The target was DNA sulfur modification protein DndE: MSIETVRISEKAKRQLIAVKQRTGIEHWNVLCRWAFCLSLADDTLPSEATIPLDSNVEMTWRTFGGEHHEMYLALLKHRTYVEKKGTTQDSLGTQFKLHLHRGIGMLATSKDLIE

The starting nanobody, numbered sequentially along its chain, was: EVQLVESGGGVVQPGGSLRLSCAASGFTLSYNIMYWYRQAAGIERELIASIFSDGRTDYVDSVKGRFTISRDNSENTMYLQMNSLRAEDTGLYYCAKPNPRVVRTGGQYHFSPLVWGQGTLVTVSS

Structure prediction before any mutation:
């Protein structure tokens, strides 16, 4: 089970542009990694929502995860399993989308996350 | 600064028990999902157990019924009680948490998915 492609909504893209401006971080993959892990650090389930993947921001899973791409996938699989969402390809894709977009929202509203 | 320090590893015979500790500093352990990982020689690190802030726990099948996570919030410390140990449990044991922070080093931004401790060695041998 794996994820091929990471895409975000147009709303999420605008949120990350604001984060880029505040932080000076330029790369989409770094921002998305950070967002995903921020959501995983929150032990609540992300809200069920329809998220349109309608922006031009798209990358492969390998580009998203970089040298740690297998670890990101393992963390997603574990979280999806623990939250009883199943472990099918569709379940993993859905849960990744929800966690990523929740994390992007958290970055957009967060005040002090860089050391 | 966030730090995780594991201890309690050692040499034990098959069927024996050990209790590992993960002392946390720089954050409140009970507000975070926490993980235990292990790494046998020549193998990538494997997630084996987790504990959520509300106390829910989960375990991979290979350790279910034998290993138990707990924590002591007054000591900001997580534990892994390991019973009925087997030779295949030999390895380095790490505690970890999701990393909420980007680190700037050498003018570049670096992000690792987890904050790790240094590990504690468990050897199960006769």
């Amino acid at each position: 089970m794996s994820i091929e492609t990471v895409r975000i909504s147009e709303k999420a893209k605008r949120q990350l542009i604001a984060v880029k401006q505040r932080t000076g971080i330029e790369h989409w993959n770094v921002l998305c990694r950070w967002a995903f892990c921020l959501s995983l650090a929150d032990d609540t389930l992300p809200s069920e929502a329809t998220i349109p993947l309608d922006s031009n921001v798209e990358m492969t899973w390998r580009t998203f995860g970089g040298e740690h791409h297998e670890m990101y996938l393992a963390l997603l699989k574990h979280r999806t399993y623990v939250e009883k969402k199943g472990t099918t390809q569709d379940s993993l894709g859905t849960q990744f989308k929800l966690h990523l977009h929740r994390g992007i929202g958290m970055l957009a509203t967060s005040k002090d996350l860089i050391e | 600064e966030v730090q995780l320090v594991e201890s309690g590893g050692g040499v034990v015979q098959p069927g024996g028990s050990l209790r590992l500790s993960c002392a946390a500093s720089g954050f409140t352990l009970s507000y975070n999902i926490m993980y235990w990982y292990r790494q046998a020689a020549g193998i990538e690190r494997e997630l084996i157990a987790s504990i959520f802030s509300d106390g829910r726990t989960d375990y991979v099948d290979s350790v279910k019924g034998r290993f138990t996570i707990s924590r002591d919030n007054s000591e900001n410390t997580m534990y892994l009680q390991m019973n009925s140990l087997r030779a295949e449990d030999t390895g380095l044991y790490y505690c970890a948490k999701p990393n909420p922070r980007v680190v700037r080093t050498g003018g570049q931004y670096h992000f690792s998915p987890l904050v790790w401790g240094q590990g504690t060695l468990v050897t199960v041998s006769s």

All structures and binding outcomes described here were computed by a predictive model rather than measured.

The first variant carried Y109F, and its predicted binding was greatly improved relative to the start. In the binder's CDR3, Tyr109 had hydrogen-bonded to the backbone of target Thr23 and rested against Gly24 and Ile25. Phe109 gave up the bond, kept the packing and reached target Ile114. Nearby, binder Pro100 exchanged a backbone hydrogen bond to target Trp34 for contact with Cys37 and Leu38. Removing the hydroxyl may have let the ring settle better among nonpolar neighbours. The edit was carried forward.

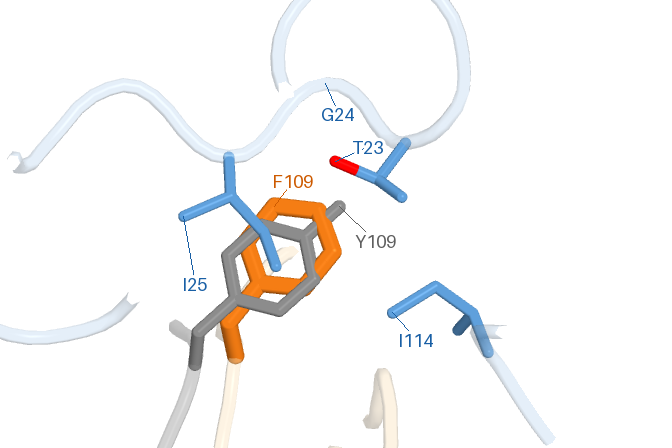
Y109F beside target Thr23, Gly24, Ile25 and Ile114, with the old side chain gray, the new one orange and target residues blue. The close-ups each come from a single predicted structure, whose polar contacts are dashed; a bond that most other predictions lack is treated as absent in the text.

P100I was predicted to give a far worse binder than the best design so far. Isoleucine at this CDR3 position kept target Leu38 and restored the backbone bond to Trp34, but lost Cys37. Proline restricts the backbone, so its removal may have loosened the loop.

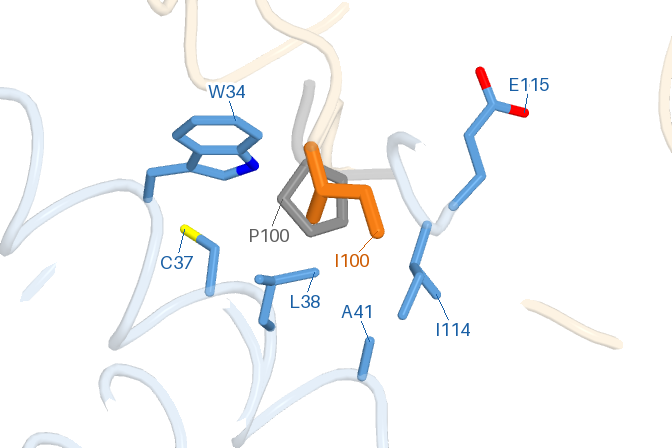
P100I with target Trp34, Cys37, Leu38 and Ala41.

P100W, at the same site, was classed by the model as strongly affinity-reducing. Tryptophan likewise bonded through its backbone to target Trp34 and touched Leu38 without Cys37. Greater hydrophobic bulk apparently could not replace the compact proline ring.

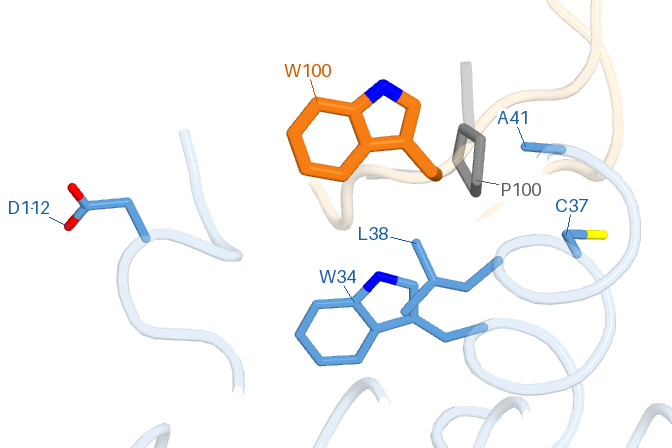
P100W with target Trp34, Cys37, Leu38 and Asp112.

With P113I, computed binding worsened sharply. Pro113 in CDR3 had lain against target Met71 and Tyr72, whereas the variant could not be placed reliably on the target. A branched side chain may have fitted this part of the loop poorly.

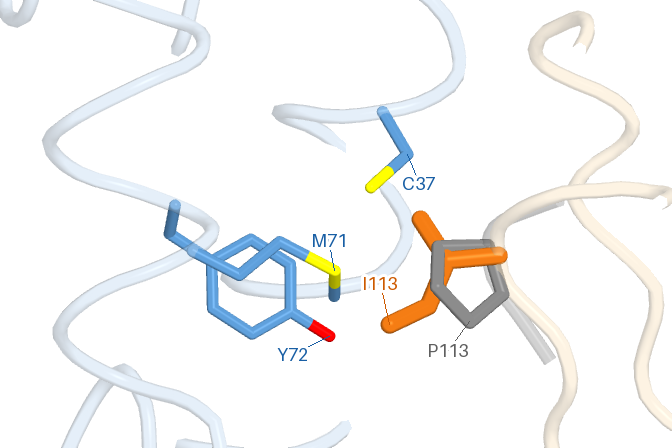
P113I with target Cys37, Met71 and Tyr72.

Per the model, S50R severely impaired recognition of the target. Ser50 in CDR2 had touched and hydrogen-bonded to target His78. Arginine yielded no dependable binding geometry, perhaps because it was too long for a space that suited serine.

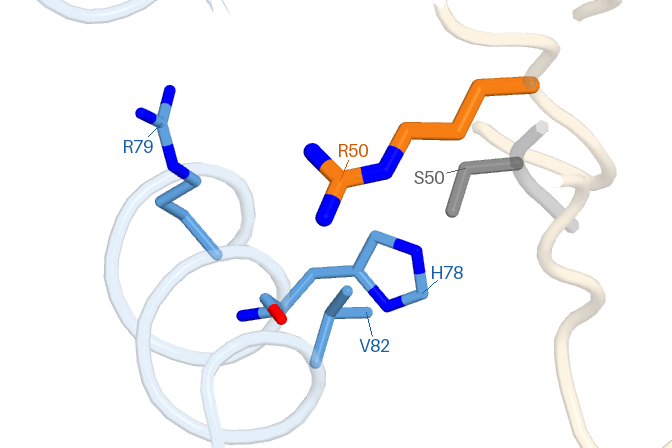
S50R with target His78, Arg79 and Val82.

For R101N, predicted binding was weakened relative to the best design so far. Arg101 in CDR3 had only grazed target Trp34 and Glu115, and asparagine retained just the Trp34 contact. Binder Pro100 also left target Cys37 and Leu38. Losing a positive charge near the glutamate may have mattered despite the limited direct contact.

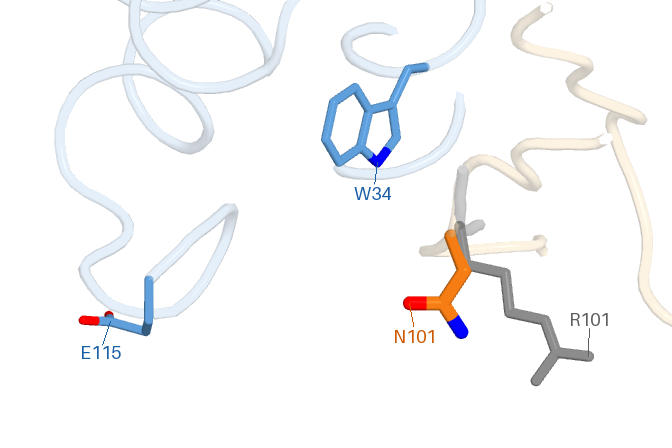
R101N with target Trp34 and Glu115.

Y35V was expected to make a much poorer binder. Tyr35 in CDR1 had leaned on target Leu75, while valine made no consistent contact, and binder Phe52 lost target Asp43 and Arg79. Valine was probably too short to bridge the gap to the helix bearing Leu75.

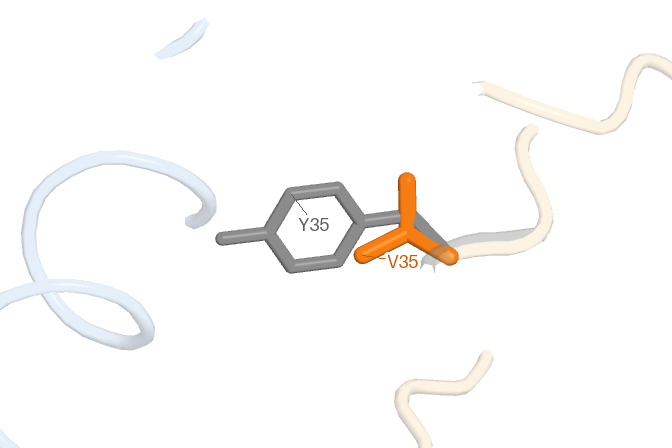
Y35V, with the old binder overlaid on the new pose and no target residue near enough to draw.

The prediction for I33R was a large reduction in affinity. Ile33 in CDR1 had sat against target Asp43. Although arginine could in principle pair with that acid, no trustworthy complex emerged, suggesting that the site lacked room for a long, charged group.

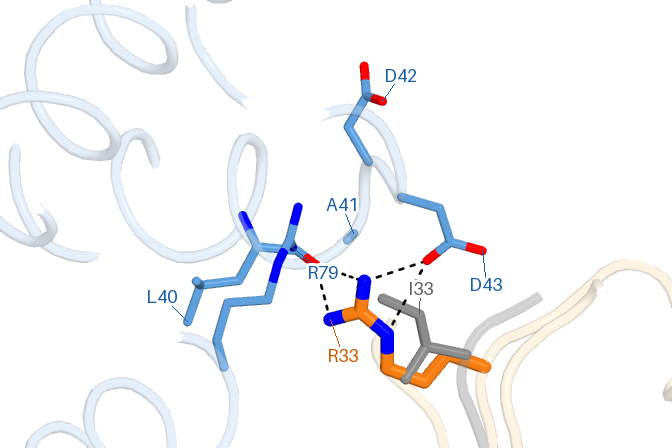
I33R with target Ala41, Asp42, Asp43 and Arg79.

In the case of S53R, modelled binding worsened. Ser53 in CDR2 had hydrogen-bonded to target Asp43, and arginine formed salt bridges with both Asp42 and Asp43. However, binder Asp54 now lay near the like-charged target Asp43. The new ion pairs may not have repaid the cost of desolvating and ordering a flexible side chain.

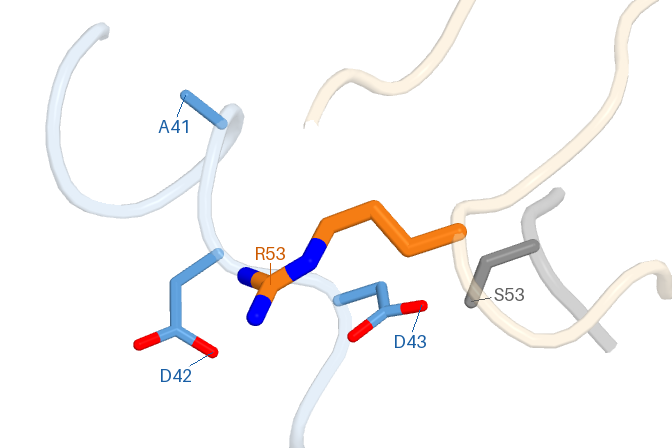
S53R with target Ala41, Asp42 and Asp43.

According to the model, L114R greatly impaired target recognition. Leu114 in CDR3 had made only light contact with target Met71, yet its replacement left the binder without a reliable placement. A charge was probably unwelcome beside the nonpolar surface of target Met71 and Leu75.

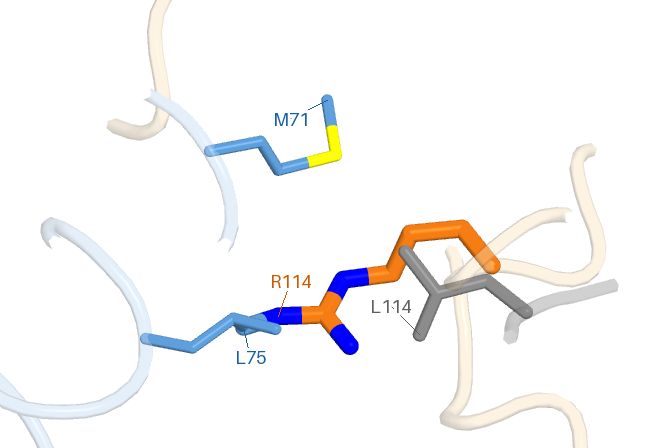
L114R with target Met71 and Leu75.

Y35N left predicted binding much weaker than in the best design so far. Asparagine lost the CDR1 tyrosine's contact with target Leu75 and merely brushed Met71. The binder shifted, and its Ile33 and Phe52 both left target Asp43. A small polar amide seemed a poor substitute for the ring.

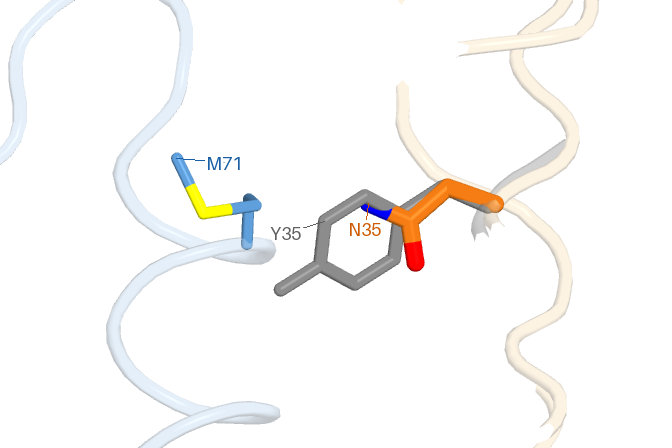
Y35N near target Met71, with the old binder overlaid on the new pose.

Y35L was computed to be a far worse binder. Leucine also missed target Leu75 and scarcely reached Met71, and the pose moved, breaking the bond between binder Ser50 and target His78. Taken with valine and asparagine, this suggested that position 35 needed tyrosine's reach or shape, and that hydrophobicity alone was insufficient.

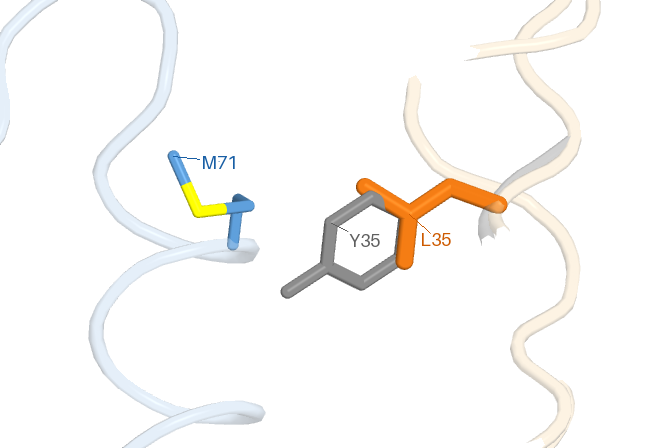
Y35L near target Met71, with the old binder overlaid on the new pose.

The model classed R56E as markedly affinity-reducing. Arg56 in CDR2 had lightly touched target Asp43, Val82 and Glu83, while glutamate skimmed Val82 and Lys84. These marginal contacts did not explain so large an effect, although reversing the charge near acidic target residues may have introduced repulsion.

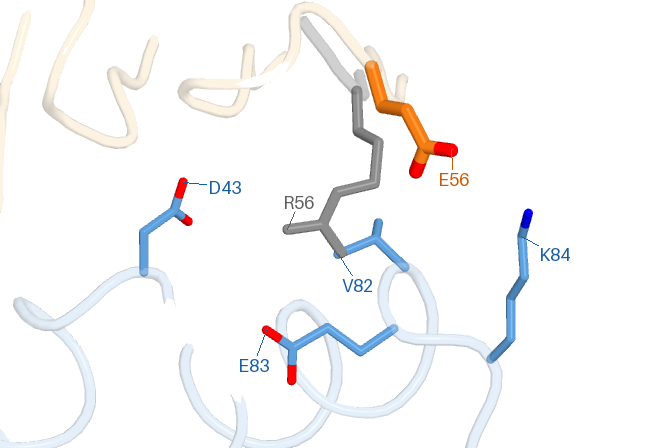
R56E with target Asp43, Val82, Glu83 and Lys84.

With D58Y, predicted binding improved. Asp58 in CDR2 had contacted target His78, Tyr81 and Val82, of which tyrosine kept only Val82. In CDR3, Val102 gained target Val30, and Pro100 traded target Cys37 and Leu38 for the backbone bond to Trp34. That trade had also appeared with R101N and S53R, so it was no guide to the outcome. The contacts gave no clear explanation, but an uncharged ring may have suited the surface around target Val82 better than a carboxylate. D58Y was carried forward alongside Y109F.

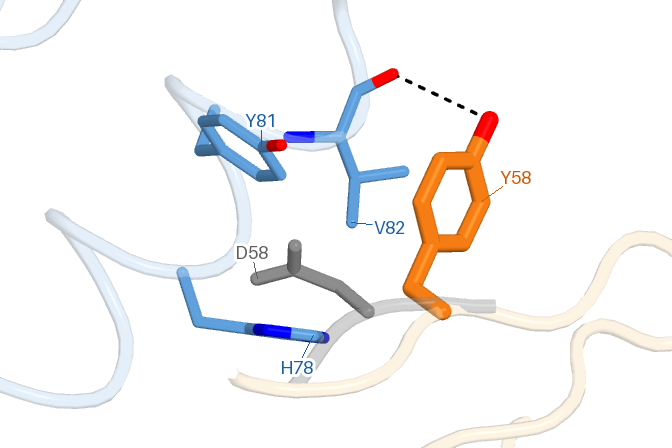
D58Y with target His78, Tyr81 and Val82.

Per the model, Y31K left recognition about the same as in this new best design. Neither tyrosine nor lysine at this CDR1 position held a lasting contact with the target, which probably accounted for the tolerance. The edit was not retained.

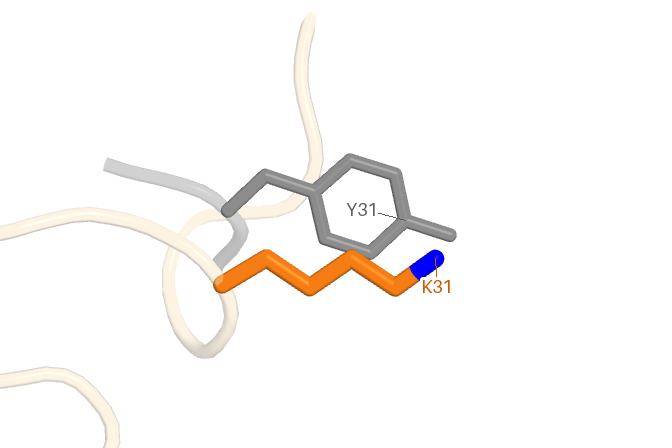
Y31K, with no target residue near enough to draw.

For F52Y, computed binding was essentially unchanged relative to the best design so far. Either ring at this CDR2 position lay against target Asp43, Arg79 and Val82. Binder Tyr58 gained target His78 and Tyr81, while binder Ser53 and Pro100 lost backbone hydrogen bonds, changes that may have offset one another. Phenylalanine was kept.

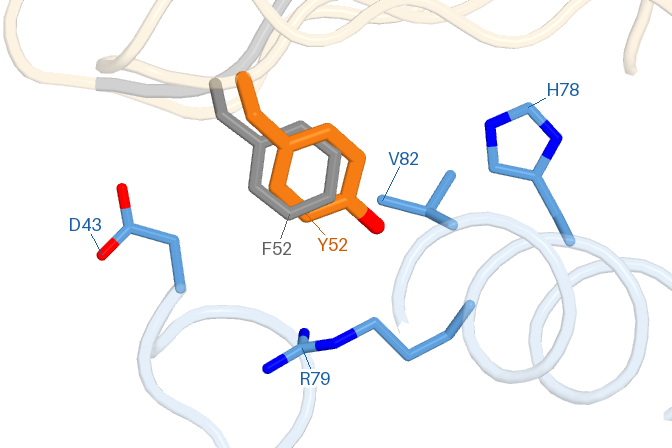
F52Y with target Asp43, His78, Arg79 and Val82.

P113V was predicted to give a worse binder. Valine preserved the CDR3 proline's contacts with target Met71 and Tyr72 but exchanged His68 for Cys37. It was less damaging than isoleucine had been in the earlier background, perhaps because it was smaller, but both results pointed to a role for proline in shaping the loop.

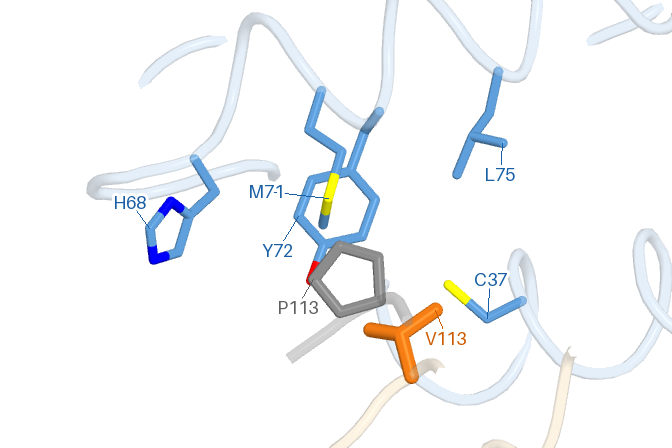
P113V with target Cys37, His68, Met71 and Tyr72.

The best design overall combined Y109F and D58Y, and was predicted to bind far better than the start, with a confidently modelled interface: EVQLVESGGGVVQPGGSLRLSCAASGFTLSYNIMYWYRQAAGIERELIASIFSDGRTYYVDSVKGRFTISRDNSENTMYLQMNSLRAEDTGLYYCAKPNPRVVRTGGQFHFSPLVWGQGTLVTVSS

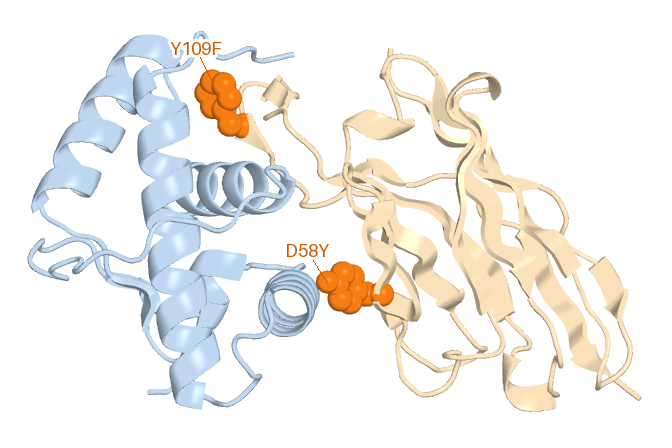
The final complex, with the target pale blue, the binder pale orange and the side chains that differ from the start as orange spheres.

Against DndE, the predictions favored a largely nonpolar CDR3, with phenylalanine rather than tyrosine at 109 beside target Ile25 and Ile114, prolines at 100 and 113, and Leu114 over target Met71 and Leu75. Binder Val102 and Phe111 covered target Trp34, although neither was varied. In the other loops, the preferred residues were Tyr35 on target Leu75, Ile33 beside target Asp43, either phenylalanine or tyrosine at 52, and Tyr58 on target Val82. Small hydrogen-bonding serines at 50 and 53 suited target His78 and Asp43, respectively.

The predictions also favored keeping binder Arg56 and Arg101 near acidic target residues. They disfavored replacing the prolines at 100 and 113, shortening Tyr35, or introducing arginine at 33, 50, 53 or 114, even where it formed salt bridges.